The target is the tRNA threonylcarbamoyladenosine biosynthesis protein TsaE from unclassified Candidatus Dependentiae.

Target sequence: MKIFFELKDLDKIIKEYILPFMNKKKIFLFKGALGVGKTTLIKQIMKNCGIKELITSPTFNYVNNYKSEKNVDFYHFDLYRLDSQDSFLNLGFDEYLYKKNSYSFIEWPDVIHNITNNIELRDEICFLELSFIDNNFEKRMLVIS

Starting minibinder sequence: GRPTKAEVDRLFNEGMDELERMSQDPEVQRQLEIQRERWRSALERIEDPDEALRIAERLIQLIRDDMR

All structures and outcomes described here were computed, and none rests on a binding measurement.

## Variant 1

R38M/L59E/D65Y ranked lower than the starting design, which remained the reference. In that design, binder R38 lay against target F132 and hydrogen-bonded to N135, binder L59 packed against target F137, and binder D65 touched target T39. The variant could not be placed reliably, so its contacts were unknown. A carboxylate beside the F137 ring may have been costly, but no mutation was tested alone.

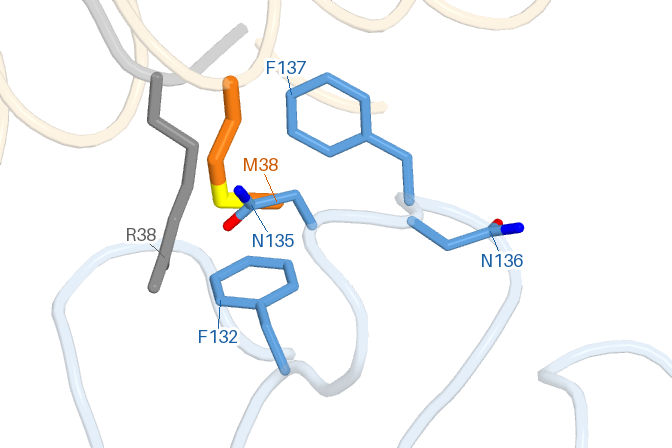
R38M is shown near target F132, N135 and F137, with the old side chain gray, the new one orange and target residues blue. These views use one predicted model apiece and draw its polar contacts as dashes; some don't hold up in repeat predictions, and the text doesn't count them.

## Variant 2

V28W/D65N/R68Y was predicted to be damaging and was dropped. Binder V28 had rested on target Y80, D65 had made a backbone hydrogen bond to target T39, and R68 had only grazed target D78. The mutations added two bulky rings and removed two charges, but without a dependable model of the complex the cause stayed open.

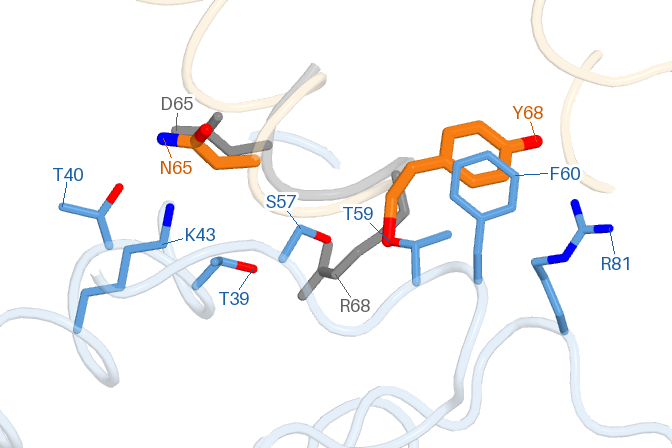
R68Y and D65N are shown with target T39, K43, S57 and T59.

## Variant 3

Q35L/R38M/A42H was predicted to stabilize the complex and became the reference. On the binder's second helix, Q35 and A42 had scarcely reached the target. L35 now packed against target L34, F132 and F137, while H42 met N136 and F137 and hydrogen-bonded to the F137 backbone. M38 gave up arginine's hydrogen bond to N135 but added contact with F137.

Nearby, binder R45 gained hydrogen bonds to the target backbone at D134 and N135, although binder W39 lost several contacts. Enclosing the target's phenylalanines in uncharged side chains probably helped, with the credit belonging to the three mutations jointly.

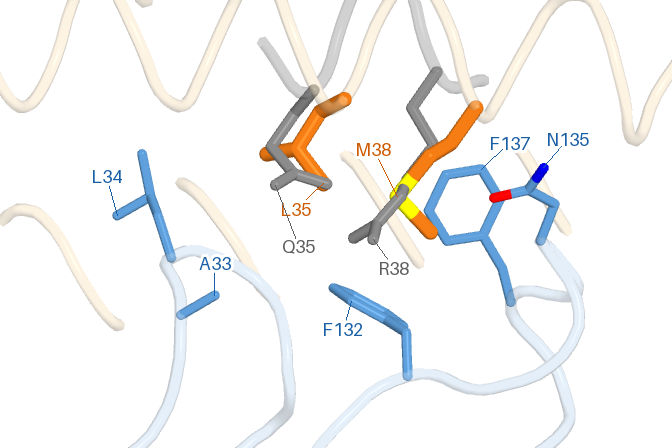
R38M and Q35L are shown with target L34, F132, N135 and F137.

## Variant 4

L62I/D66E ranked higher and was carried forward as the reference. On the binder's third helix, I62 touched target G35 as leucine had. D66 had hydrogen-bonded to the G35 backbone and formed a salt bridge with target K38. The longer E66 kept both and also reached the backbone of G37 and K38, though it still lay near the like-charged E107. Binder D65 gained a salt bridge with target K43.

Glycine-rich loops often present backbone amides that cradle an anion, and glutamate's extra methylene may have seated the carboxylate better in this one.

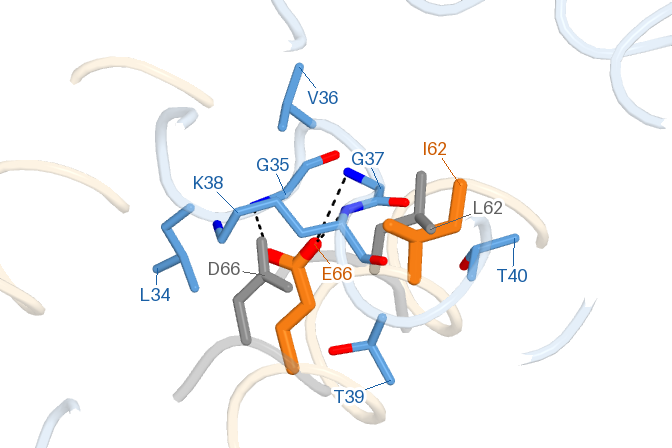
D66E and L62I are shown beside the target segment from L34 to T40.

## Variant 5

With L32I/I55Y/R68K, the design ranked much lower, and variant 4 remained the reference. Binder L32 had packed against target L34, I55 against target E138, and R68 had made backbone hydrogen bonds with target T59. No trustworthy placement emerged for the variant. Tyrosine was the largest change in size and may have crowded the site, although either conservative mutation could have contributed.

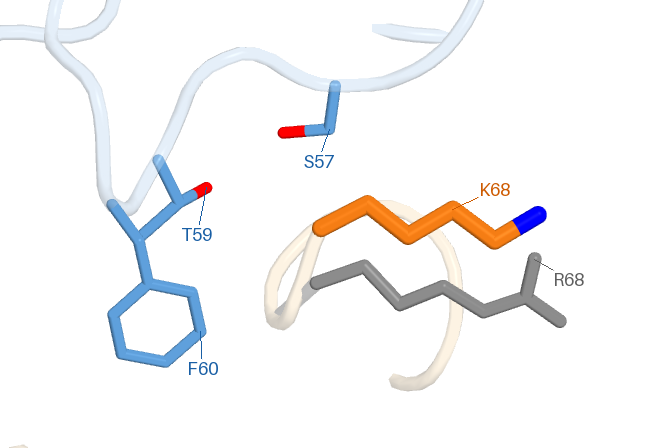
R68K is shown near target S57, T59 and F60, with the variant overlaid on the earlier design's pose.

## Variant 6

M38R/L59R was predicted to destabilize the complex severely and was discarded. Binder R38 recovered its hydrogen bond to target N135. R59, replacing a leucine that lay against target F137, hydrogen-bonded to the backbone of G35 and F137 but brought its positive charge close to target R140. Binder L35 and I63 both lost contact with target L34. Repulsion and the cost of burying charge plausibly outweighed the new hydrogen bonds.

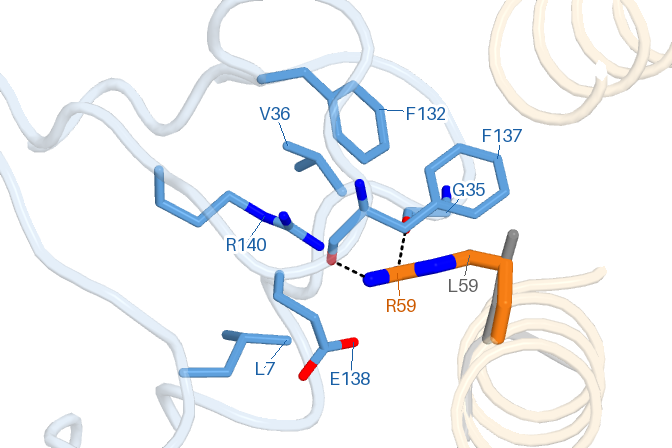
L59R is shown among target G35, F132, F137 and R140.

## Variant 7

The double reversion H42A/I62L ranked far below the reference and was not kept. Binder A42 still touched target F137, but histidine's backbone hydrogen bond and its contact with N136 were gone, and binder L35 no longer reached F137. L62 met target G35 just as isoleucine had. The visible losses therefore pointed to position 42, without excluding an effect at 62.

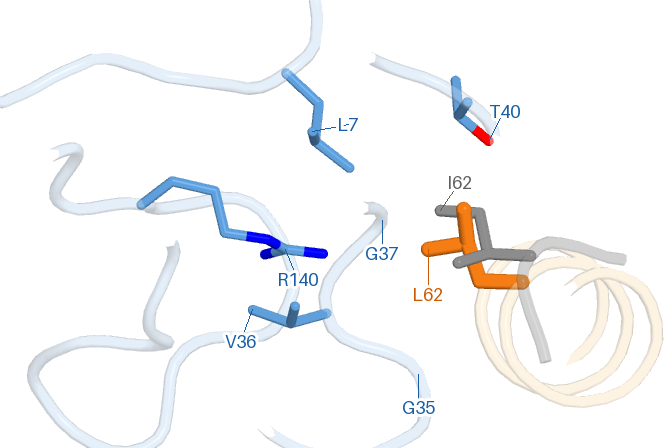
I62L is shown with target G35, V36, G37 and T40.

## Variant 8

D25F/V28M/I55H was predicted to be highly damaging, leaving the reference unchanged. In a binder loop, F25 traded aspartate's hydrogen bond to target Y80 for packing against Y80 and R81. Binder M28 kept contact with Y80, added a backbone hydrogen bond to it and reached target L34. H55 touched target E138 as isoleucine had. Apart from the lost bond at 25, the contacts offered little to explain so large a decline.

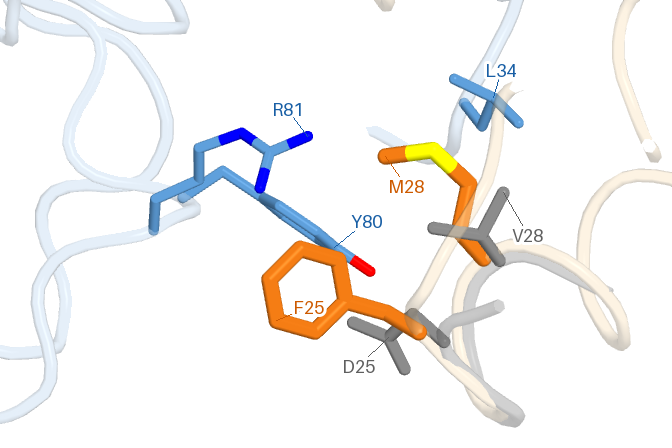
V28M and D25F are shown with target L34, Y80 and R81.

## Variant 9

Restoring two starting residues with M38R/E66D gave a much lower rank, and the variant was set aside. Binder R38 again hydrogen-bonded to target N135. D66 bonded to the target backbone at G35, V36 and T39, but lacked glutamate's bonds to G37 and K38 and its salt bridge with K38, while staying near E107. Binder I63 also lost target L34. The shorter acid apparently kept the repulsion with less compensation, though R38 may have shared the blame.

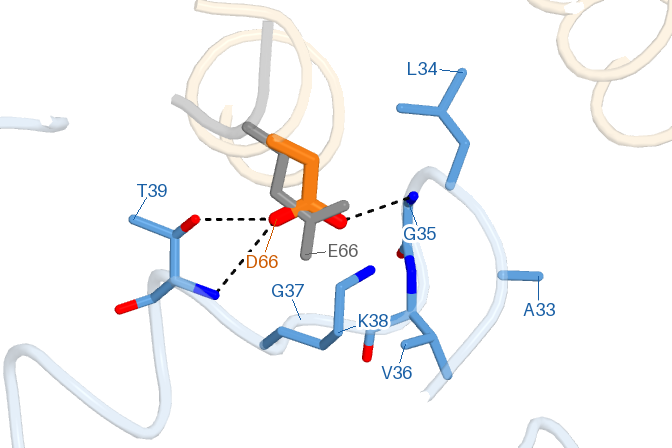
E66D is shown against the target segment from A33 to T39.

## Variant 10

For D25L/H42R, the prediction was strong destabilization, so the reference stood. Binder L25 still touched target Y80 but could not hydrogen-bond to it. R42 retained contact with target F137 while losing N136 and the backbone hydrogen bond. Binder L35 also lost F137, and R45 lost its bond to target N135. As in variant 7, removing histidine coincided with weaker neighboring contacts, suggesting that it helped organize this patch.

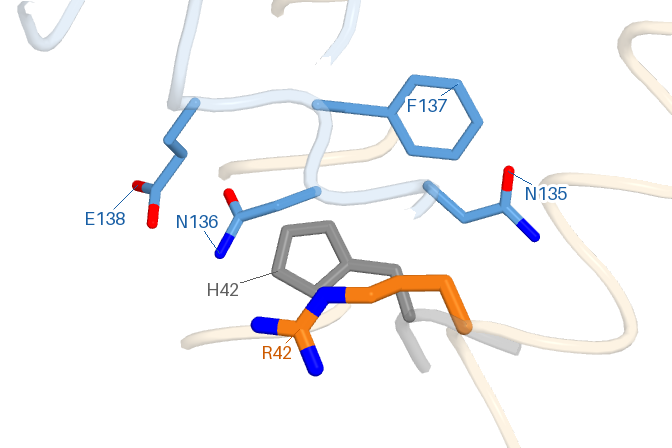
H42R is shown beside target N135, N136, F137 and E138.

## Variant 11

Q31W/M38L/H42T ranked far lower and was abandoned. Binder Q31 had hydrogen-bonded to the backbone of target L34, while M38 and H42 had together covered the target's F132 and N135 to F137. The variant's position on the target was too uncertain to interpret. Shortening both residues facing the F137 loop may have left it poorly enclosed.

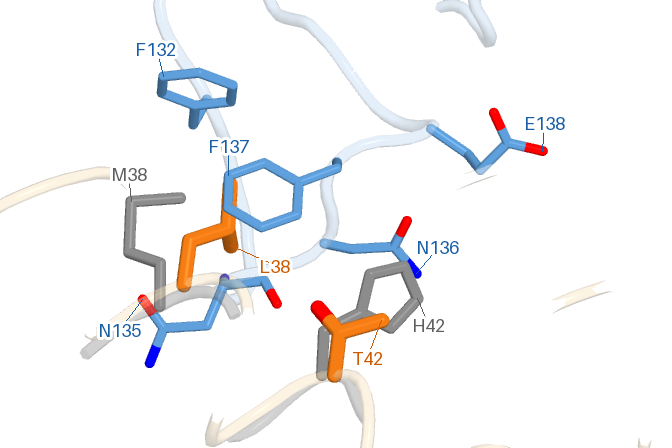
M38L and H42T are shown near target F132, N135 and F137, with the variant overlaid on the earlier design's pose.

## Variant 12

M38H/R68T was predicted to be damaging and did not replace the reference. Binder H38 touched only target F137, where methionine had also reached F132 and N135. At the binder's C terminus, T68 made a backbone hydrogen bond to target S57 in place of arginine's bonds to T59. The shorter, more polar histidine probably covered the aromatic patch less well.

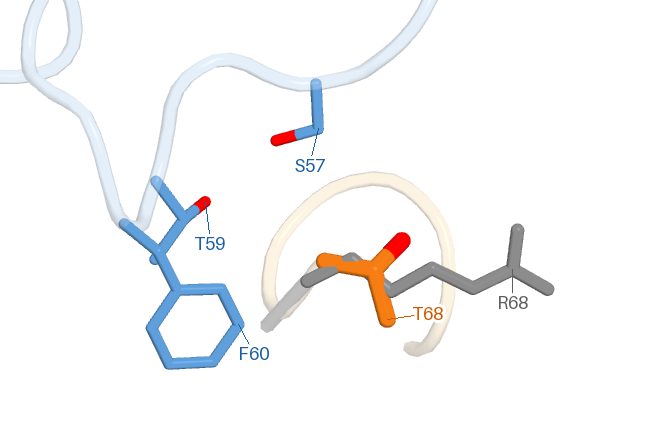
R68T is shown with target S57, T59 and F60.

## Variant 13

I55V/L59A was predicted to be strongly advantageous and became the reference. Both binder side chains shrank yet kept their partners, V55 against target E138 and A59 against F137. Binder R58 gained packing with E138, I63 moved from target L34 to G35, and E66 packed against target K38. Binder L35 lost target L34, and D65 lost a backbone hydrogen bond to S57.

Trimming this face may have let the third helix settle closer to the target. That reading fitted the lower ranks of variants with larger or charged residues at 55 or 59, although it did not separate the two mutations.

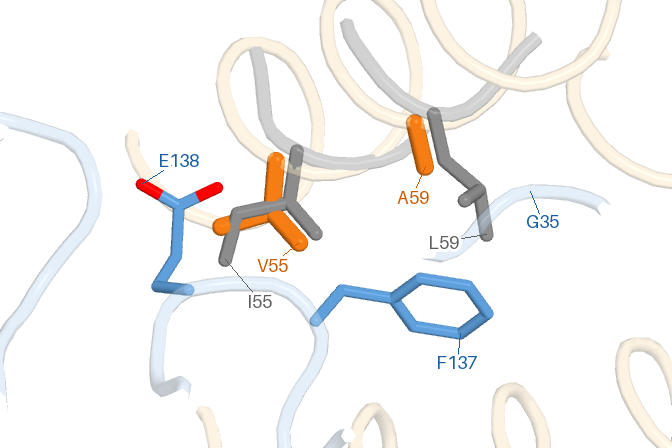
I55V and L59A are shown with target G35, F137 and E138.

## Variant 14

M38T/V55H/I63T ranked well below the new reference and was rejected. Binder T38 kept target N135 and F137 but fell short of F132. H55 still touched target E138, and T63 met target L34 as well as G35. Scattered gains, including binder F12 against target F137, did not compensate. Uncovering F132, restoring bulk at 55 and adding polarity at 63 were all possible costs.

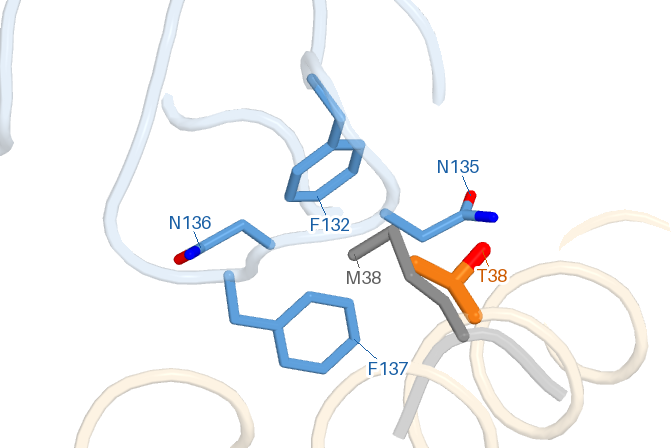
M38T is shown with target F132, N135, N136 and F137.

## Variant 15

Substantial destabilization was predicted for I62N/I63H, which was not retained. Both binder isoleucines had packed against target G35. N62 exchanged that contact for a hydrogen bond to target T40, while H63 touched L34 and G35. Elsewhere, binder V28 shifted from target Y80 to L34, L32 lost L34, and R58 lost packing with E138. Nonpolar cover over G35 seemed more valuable than the added hydrogen bond.

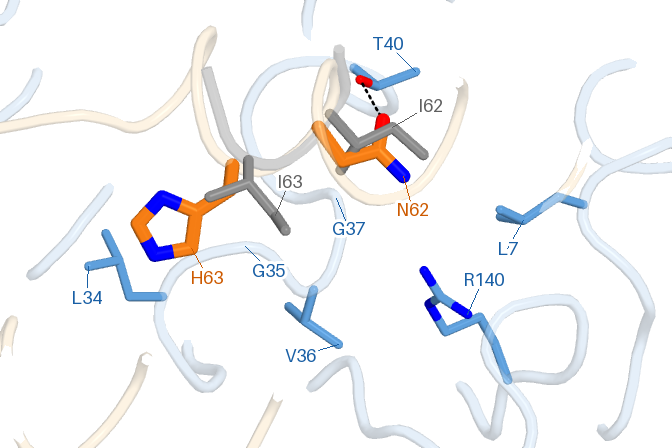
I62N and I63H are shown with target L34, G35 and T40.

## Variant 16

M38L/R58L/I62Y ranked much lower, and variant 13 remained the reference. Binder R58 had packed against target L7 and formed a salt bridge with E138, which leucine could not supply. Tyrosine put a large ring where I62 had met target G35, and leucine shortened the side chain facing F132. With no credible model of this complex, these explanations remained conjectural.

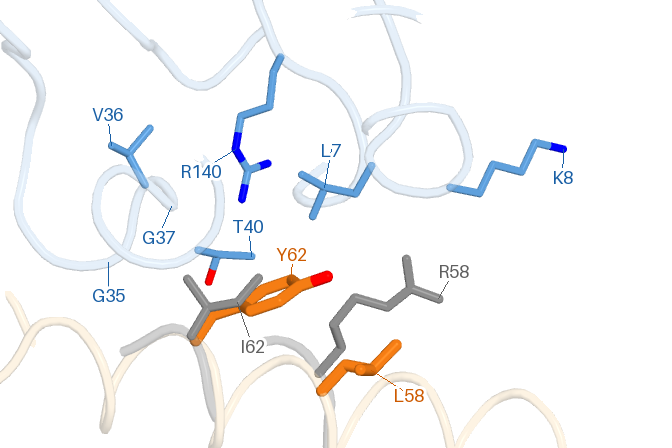
I62Y and R58L are shown near target L7, G35 and T40.

## Variant 17

M38F/S41A was predicted to destabilize the complex and was not adopted. Binder F38 reached the same target residues as methionine, namely F132, N135 and F137, and position 41 only brushed N135 with either side chain. The contacts did not account for the result, though a rigid ring may have fitted less comfortably than a flexible chain.

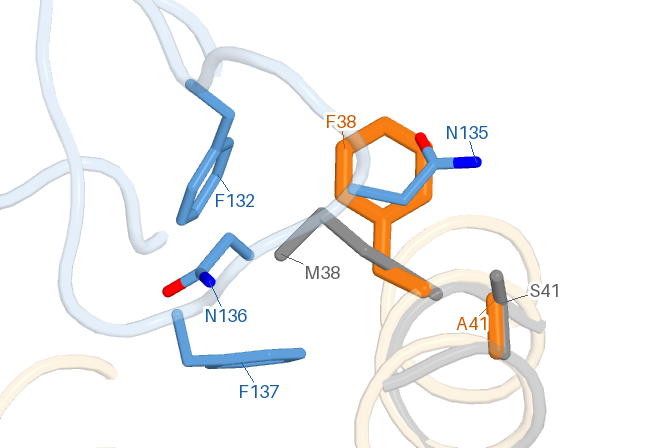
M38F and S41A are shown with target F132, N135, N136 and F137.

## What the target favors

Variant 13 was the best design overall. It carried Q35L/R38M/A42H/I55V/L59A/L62I/D66E, ranked far higher than the starting design and had a confidently predicted interface.

Final sequence: GRPTKAEVDRLFNEGMDELERMSQDPEVQRQLEILREMWRSHLERIEDPDEALRVAERAIQIIRDEMR

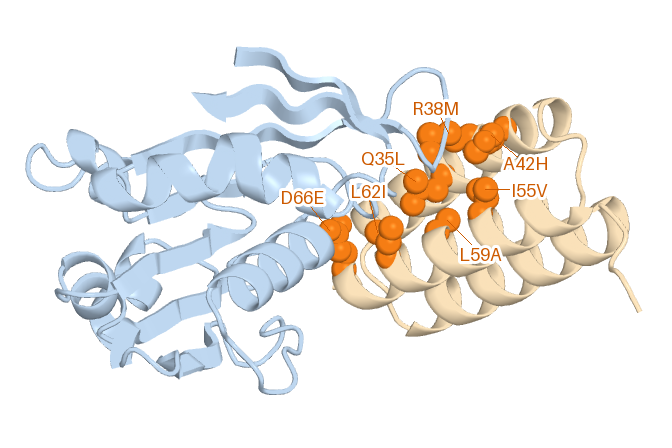
The whole final complex is shown with the target pale blue, the binder pale orange and the side chains that differ from the start as orange spheres.

The predictions favored enclosing target F137 with binder L35, M38, W39, H42 and A59. Position 38 appeared to need a long, flexible, nonpolar chain that also reached F132, while H42 and R45 supplied hydrogen bonds to the target loop's backbone. Small nonpolar residues were preferred at 55 and 59, beside the salt bridge from binder R58 to target E138.

At the target's glycine-rich loop, the models favored glutamate at binder 66, long enough to engage both the backbone and K38, with isoleucines at 62 and 63 covering G35. Around the edges, binder D25 and V28 met target Y80, Q31 and L32 met L34, D65 paired with K43, and R68 paired with D78 and E107.

Because mutations were always combined, these preferences were inferences. The predictions argued against bulk at 55, charge at 59, polar residues at 62 and 63, shortening E66, and replacing M38 or H42, even when the change offered a new hydrogen bond.